# Mutating a nanobody against a bacterial cold-shock protein

The target is a bacterial cold-shock protein: MQEGIVKFFNEEKGFGFIVPENGHDDIFVHVSGLISTDIRERDKVTFQTQSGKKGMNAVNVQKINVI

The starting nanobody, numbered sequentially along its chain: QVQLVESGGGLVQPGGSLRLSCAASGFTSDDYIMGWYRQAPGKQRELVARFLPGGKTDYADSVKGRFTISGDNAKNTVYLQMNSLKPEDTAVYYCNAIEVFLDGEPGTESYWGQGTQVTVSS

Co-folded model of the target and the binder:
Amino acid sequence: MQEGIVKFFNEEKGFGFIVPENGHDDIFVHVSGLISTDIRERDKVTFQTQSGKKGMNAVNVQKINVI
Amino acid sequence: QVQLVESGGGLVQPGGSLRLSCAASGFTSDDYIMGWYRQAPGKQRELVARFLPGGKTDYADSVKGRFTISGDNAKNTVYLQMNSLKPEDTAVYYCNAIEVFLDGEPGTESYWGQGTQVTVSS
């Protein structure tokens, strides 16, 4: 379980990037990896990473402080 | 395959300017993100500037107001105009492209240029 800040999320294309708090490179997120479907720039989130054929994706992405 | 060809680095005095160029070719996706990173000796590679979807730009705090990323869509080329250069800007500057794939299994492929040295010294 990691934390990060949403750098951007393009709703029309269904993808974005998350800046991990641990200082590592930004991580790709596809809309299929969202639990919170309305993320936007500057939202703080928790997430897990998943390796795929094309790099690492953020999955199970949730906003922090959402009930 | 995707190729990134960088140019424009060099030696410059503090307060000077340089313009970096990166020409890209070989993308197979319509979705890609281009930008510039840098790495000083003994430090981790850090973002300098990149384009984001929707015509937005992303700059490191340390370069805001001094560096400007721009692009020529007709030639798949990005530029980094570096003004008011400081000794702490000394680094190898890398062009980066992230090709985004949205069909099938979503993901990215990352590509890097060879790097171009920028040295700011009196």
């Amino acid at each position: 379980m990691q934390e990060g800040i949403v750098k951007f999320f393009n709703e029309e294309k269904g993808f974005g990037f998350i800046v991990p708090e641990n200082g590592h490179d930004d991580i790709f997120v596809h809309v299929s990896g969202l639990i919170s479907t309305d993320i936007r720039e500057r939202d703080k989130v928790t997430f897990q990473t998943q390796s795929g054929k094309k790099g690492m994706n953020a999955v199970n992405v949730q906003k922090i402080n959402v009930i | 395959q995707v190729q990134l060809v960088e140019s424009g680095g060099g030696l410059v005095q503090p307060g000077g300017s340089l313009r970096l160029s990166c020409a890209a070719s070989g993308f197979t996706s319509d979705d890609y993100i281009m930008g510039w990173y840098r790495q000083a000796p003994g430090k981790q590679r850090e973002l300098v500037a990149r384009f984001l979807p929707g015509g937005k730009t992303d700059y490191a705090d340390s370069v805001k107001g001094r560096f400007t990323i721009s692009g020529d869509n007709a030639k798949n080329t990005v530029y980094l105009q570096m003004n008011s250069l400081k000794p702490e800007d000394t680094a190898v500057y890398y062009c980066n492209a992230i090709e985004v794939f949205l069909d099938g299994e979503p993901g990215t492929e990352s590509y890097w240029g060879q790097g171009t040295q920028v040295t700011v010294s009196s």

All structures here, and all verdicts on whether binding rises, falls or holds, are computed rather than measured.

## 1. L102G

Q: Is L102G an upgrade over the starting design, our first template?

A: No, it's a predicted downgrade. Leu102, in the binder's CDR3 loop, rests against the target's Lys13 and Phe15, whereas glycine only grazes target His30. Binder Asp31 picks up Phe15, but binder Pro106 leaves target Phe28, and framework Arg45 loses its salt bridge to target Asp25. Leucine probably supplies nonpolar cover that glycine cannot, and it stays.

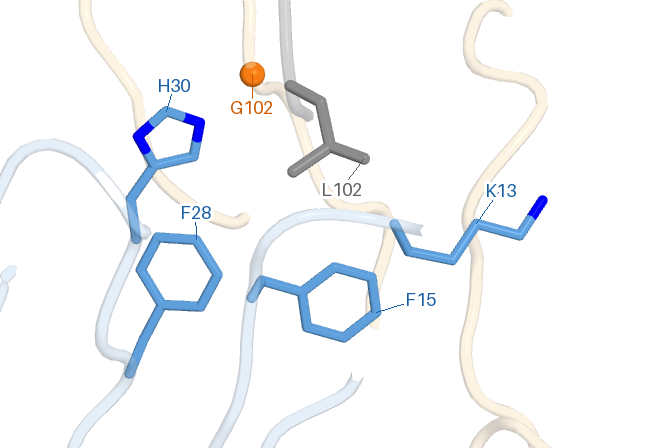
L102G beside target Lys13, Phe15, Phe28 and His30, with the old side chain in gray, the new one in orange and target residues in blue. Only one of the repeated predictions is pictured each time, with dashes for its possible hydrogen bonds; some don't hold up in repeat predictions, and the text doesn't count them.

## 2. G107L

Q: Would you keep the G107L mutant or drop it?

A: Drop it; predicted binding suffers badly. Gly107 in CDR3 lightly touches the target's Phe28, Lys54 and Asn57. With leucine there, the nanobody cannot be placed reliably on the target. There may be no room for a large side chain, or the loop may need a backbone shape that glycine adopts more easily.

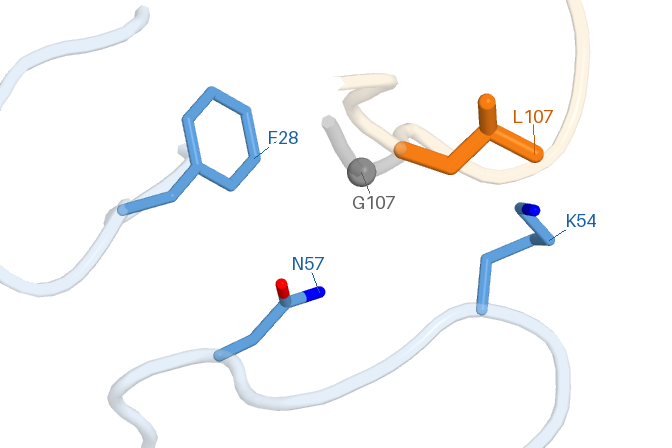
G107L with target Phe28, Lys54 and Asn57.

## 3. D58E+E105D+P106V

Q: Is D58E+E105D+P106V a stronger or weaker binder than the template?

A: Stronger, by prediction, and it becomes the new template. In CDR2, Glu58 keeps aspartate's packing and salt bridge with target Lys7. In CDR3, Asp105 still leans on target Lys53 but lacks glutamate's hydrogen bond to that residue's backbone. Val106, like proline, sits against target Phe28 and His30, with a backbone hydrogen bond to Asn57. The salt bridge from binder Arg45 to target Asp25 disappears. These contacts don't explain the gain, and this mutant alone cannot assign credit to any one mutation.

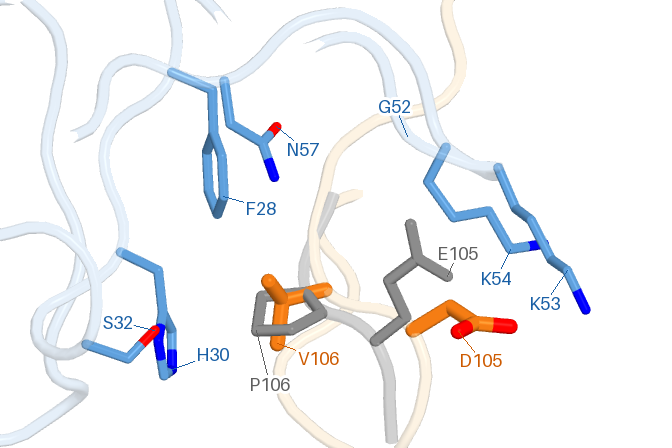
P106V and E105D with target residues including Phe28, His30, Lys53 and Asn57.

## 4. F101I

Q: Does F101I give the target a stronger partner than the template?

A: No, it is predicted to give a weaker one. Phe101 in CDR3 lies against target Lys54, while isoleucine loses that contact and only brushes target Phe28. An aromatic face suits both the hydrocarbon stem and the positive tip of a lysine, which may be why hydrophobicity alone is not enough. Phe101 stays.

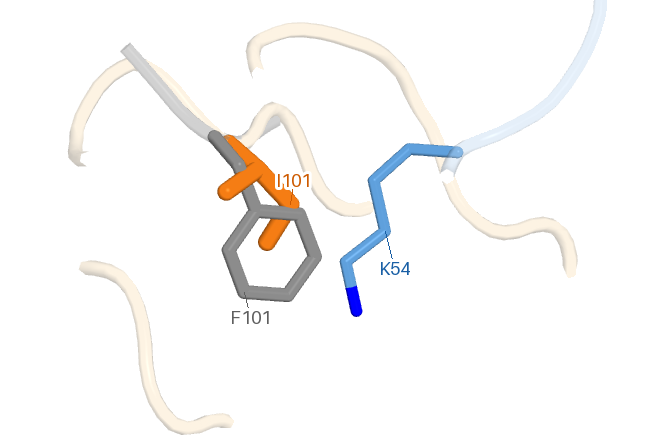
F101I beside target Lys54.

## 5. I33M

Q: Good or bad for binding: I33M?

A: Good, according to the prediction, so Met33 joins the template. Both side chains at this CDR1 position contact the target's Phe8 and Phe17. Elsewhere, binder Glu58 stops packing against target Lys7 but keeps the salt bridge. No new partner accounts for the gain, though flexible, unbranched methionine may fit the rings more comfortably.

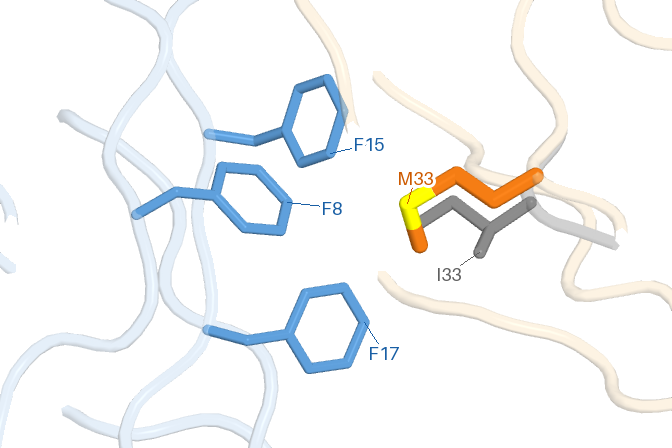
I33M with target Phe8, Phe15 and Phe17.

## 6. D31Y+G107Y+E109Y

Q: Is D31Y+G107Y+E109Y an improvement or a regression?

A: A large predicted regression, which leaves the template unchanged. The mutant has no dependable docked structure. Its tyrosines replace CDR1's Asp31, which forms a salt bridge with target Lys13, and CDR3's tiny Gly107 and acidic Glu109, the latter lying against target Lys54. Lost charge pairing and added bulk are both plausible causes, but they cannot be separated here.

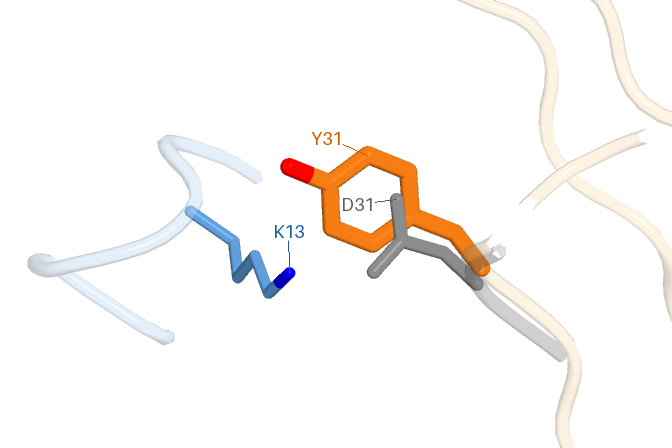
D31Y near target Lys13, with the mutant laid onto the template's pose.

## 7. F101R

Q: Is F101R an upgrade over the template?

A: No, it's a steep downgrade in predicted binding. Where the CDR3 phenylalanine rests on target Lys54, arginine brings a positive charge close to that lysine. Binder Glu109 also loses contact with Lys54, and binder Val106 loses its backbone hydrogen bond to target Asn57. Repulsion likely adds to the cost of removing the ring, already suggested by F101I.

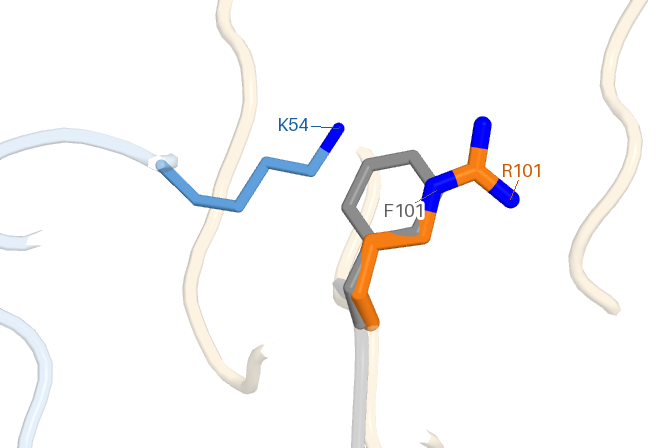
F101R beside target Lys54.

## 8. T108I

Q: Would you keep the T108I mutant or drop it?

A: Either way; predicted binding hardly shifts, and the template retains Thr108. Both CDR3 residues touch target Phe28 and make a backbone-to-backbone hydrogen bond with target Lys54. Isoleucine also reaches target Phe17, to no evident benefit. Threonine's hydroxyl therefore seems dispensable when a similarly branched side chain takes its place.

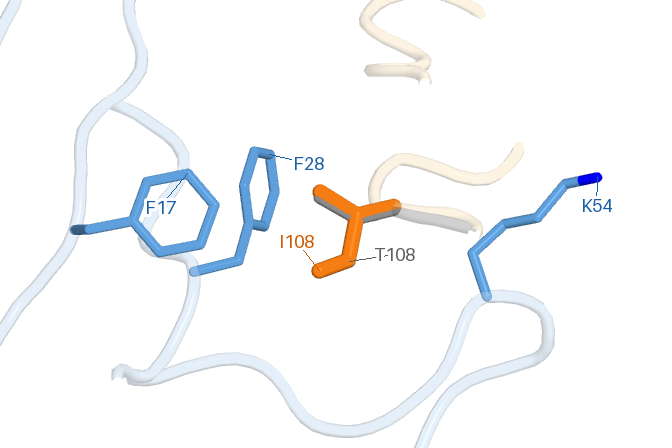
T108I with target Phe17, Phe28 and Lys54.

## 9. D105G

Q: Is the D105G mutant a stronger or weaker binder than the template?

A: Much weaker, as modelled, so Asp105 stays. This CDR3 aspartate lies against target Lys53, whereas glycine makes only a glancing contact with target Lys54. Removing a negative side chain near these lysines probably costs electrostatic attraction, and glycine may also loosen the loop.

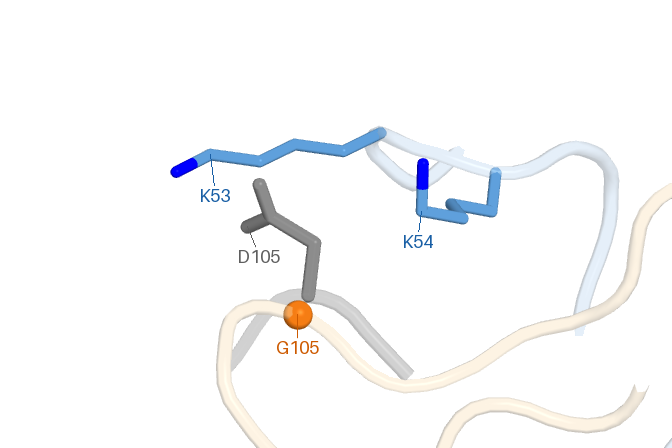
D105G with target Lys53 and Lys54.

## 10. E58Y

Q: Could E58Y give the target a stronger partner?

A: No, the prediction is for a weaker one. Glu58 in CDR2 forms a salt bridge with target Lys7, while tyrosine finds no lasting contact. A salt bridge between binder Lys56 and target Glu41 goes as well. A neutral ring appears to be a poor substitute for charge pairing here, and the template stands.

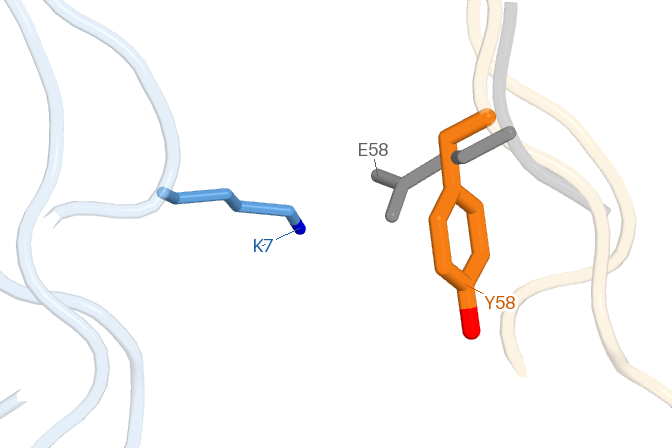
E58Y beside target Lys7.

## 11. P53K

Q: Good or bad for binding: P53K?

A: Very bad, the prediction says, and the mutation is dropped. Pro53 in CDR2 nestles against the target's Phe8, Asn10 and Phe15. The lysine mutant yields no trustworthy complex, so the cause is uncertain. A long, positive side chain might crowd this spot or be repelled by nearby target Lys13.

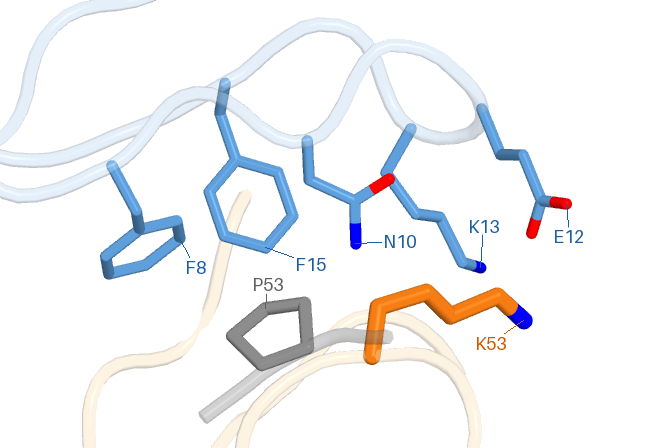
P53K with target Phe8, Asn10, Glu12, Lys13 and Phe15.

## 12. E58D

Q: Is E58D, a return to the starting residue, an improvement or a regression?

A: A regression in predicted binding, so Glu58 stays. Aspartate keeps the CDR2 salt bridge to target Lys7 and even adds packing against it, so the contacts don't explain the loss. Glutamate's extra reach may allow better geometry. This reversal suggests that D58E contributes to the gain in mutant 3, although the template has since acquired Met33.

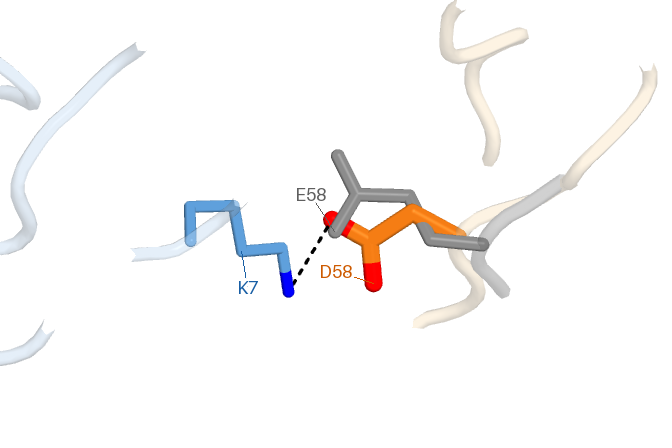
E58D beside target Lys7.

## 13. D31Y+D105Y+V106Y

Q: Is D31Y+D105Y+V106Y an upgrade over the template?

A: No, it's a severe predicted downgrade and is set aside. In the template, CDR1's Asp31 pairs with target Lys13, while CDR3's Asp105 meets target Lys53 and its Val106 meets target Phe28, His30 and Asn57. With tyrosines at all three positions, no convincing binding arrangement emerges. As in mutant 6, acids are lost and bulk is added together, so no single mutation can be blamed.

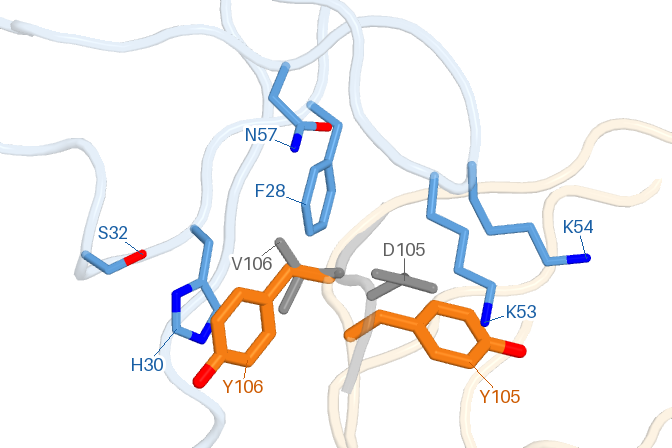
V106Y and D105Y with target residues including Phe28, His30, Lys53 and Asn57.

## 14. V100L

Q: Would you keep the V100L mutant or drop it?

A: Either would do; computed binding is about the same, and Val100 remains. This CDR3 valine touches target Phe15 and Phe28. Leucine adds target Phe17, and binder Leu102 gains a backbone hydrogen bond to target His30. However, binder Met33 and Leu52 both come away from target Phe8, so the gains and losses may cancel.

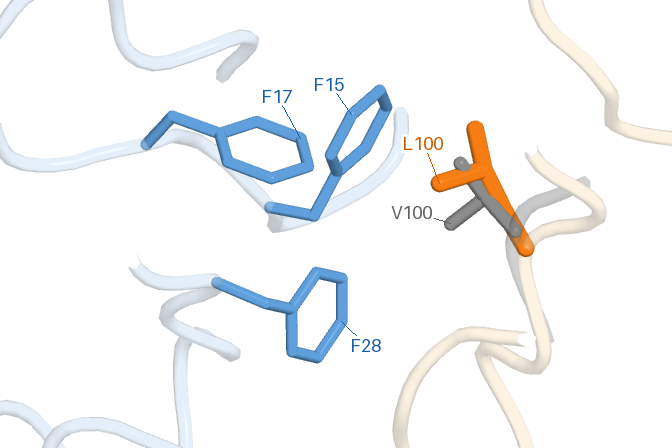
V100L with target Phe15, Phe17 and Phe28.

## 15. T108D

Q: Is the T108D mutant a stronger or weaker binder than the template?

A: Far weaker, by prediction, and it is discarded. Thr108 in CDR3 sits against target Phe28 and bonds backbone to backbone with target Lys54, but the aspartate mutant cannot be docked with confidence. Since isoleucine is tolerated, the likely problem is pushing a charge, which prefers water, against an aromatic surface.

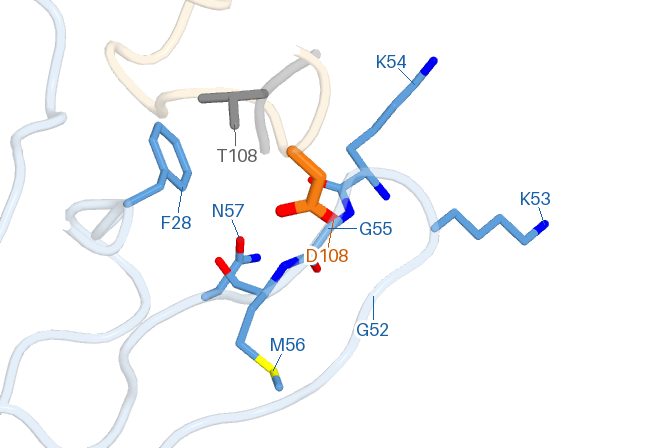
T108D laid onto the template's pose, with target residues including Phe28, Lys53, Lys54 and Asn57.

## 16. V106L

Q: Does V106L give the target a stronger partner than the template?

A: No, a roughly equivalent one in the prediction, so Val106 stays. Leucine keeps this CDR3 position's contact with target His30 but gives up target Phe28 and the backbone hydrogen bond to Asn57. Meanwhile, binder Asp105 gains contact with target Lys54. The loop seems able to adjust to a slightly larger aliphatic residue.

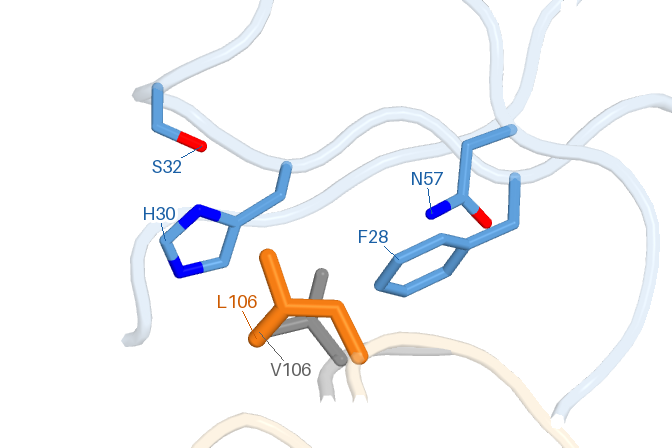
V106L with target Phe28, His30, Ser32 and Asn57.

## 17. L102I+D105E+E109G

Q: Good or bad for binding: L102I+D105E+E109G?

A: Very bad for predicted binding, and the template holds. All three positions are in CDR3, where Leu102 covers target Lys13, Phe15 and Phe28, Asp105 meets target Lys53, and Glu109 meets target Lys54. The mutant has no reliable bound structure. Glu105 is compatible with docking in the starting design, which casts some suspicion on the altered branching at 102 or the lost acid at 109, but neither is tested alone.

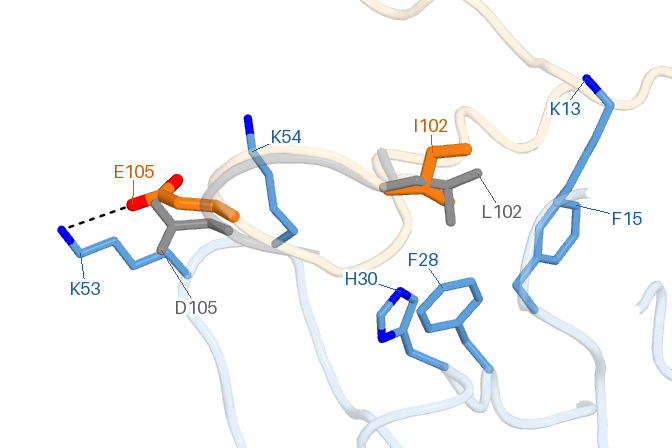
L102I and D105E with target Lys13, Phe15, Phe28, His30, Lys53 and Lys54.

## 18. P53D

Q: In terms of binding, is P53D an improvement or a regression?

A: A predicted improvement, and it becomes the template. Aspartate preserves the CDR2 proline's contacts with target Phe8, Asn10 and Phe15, and adds a hydrogen bond to Asn10 and a salt bridge to target Lys13. These apparently outweigh the loss of binder Leu102's contact with Lys13 and of binder Val106's hydrogen bond to target Asn57. Together with P53K, this suggests that the sign of the charge matters here.

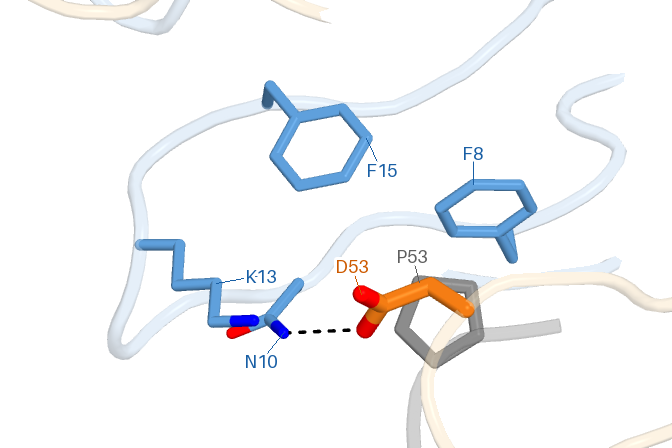
P53D with target Phe8, Asn10, Lys13 and Phe15.

## 19. F101R+D105Y+G107E

Q: Is F101R+D105Y+G107E an upgrade over the template?

A: No, it's a major downgrade in predicted binding and is not kept. These CDR3 mutations replace the ring on target Lys54, the acid on target Lys53 and the glycine that skims target Phe28, Lys54 and Asn57. No credible complex results. F101R is very damaging alone in an earlier template and might suffice, though the other mutations could contribute.

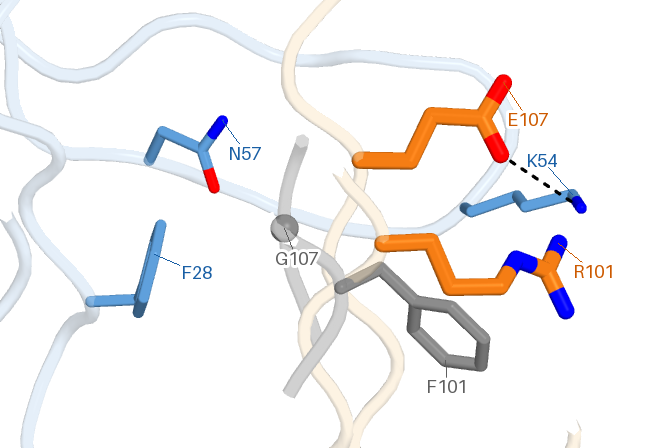
G107E and F101R with target Phe28, Lys54 and Asn57.

## What this target wants from a binder

The best design is mutant 18, which carries I33M+P53D+D58E+E105D+P106V. Its interface is modelled with confidence, and it is predicted to bind far better than the starting nanobody.

Its sequence is: QVQLVESGGGLVQPGGSLRLSCAASGFTSDDYMMGWYRQAPGKQRELVARFLDGGKTEYADSVKGRFTISGDNAKNTVYLQMNSLKPEDTAVYYCNAIEVFLDGDVGTESYWGQGTQVTVSS

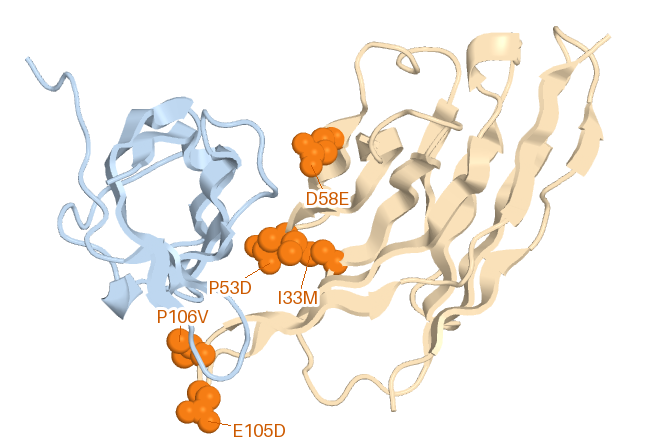
The whole final complex, with the target in pale blue, the binder in pale orange and side chains that differ from the start as orange spheres.

The predictions favor nonpolar cover for the target's aromatic patch. Binder Met33 lies on Phe8 and Phe17, Val100 and Leu102 on Phe15 and Phe28, Val106 on Phe28 and His30, and Thr108 on Phe17 and Phe28. Methionine does better than isoleucine at 33, while leucine at 100 or 106 and isoleucine at 108 are tolerated without gain.

Around that patch, they favor acids facing the target's lysines: binder Asp31 and Asp53 at Lys13, Glu58 at Lys7, Asp105 at Lys53 and Glu109 at Lys54. Single mutations support this at 53, 58 and 105, with glutamate preferred to aspartate at 58, whereas 31 and 109 change only in combinations. Target Lys54 also takes a backbone hydrogen bond from binder Thr108 and appears to prefer an aromatic ring at binder position 101.

The predictions argue against positive charges at binder positions 53 and 101, aspartate at 108, glycine at 102 or 105, and a bulky replacement for Gly107. Overall, they favor a binder that lays medium-sized, uncharged side chains on the phenylalanines and places its negative charges where a lysine can meet them.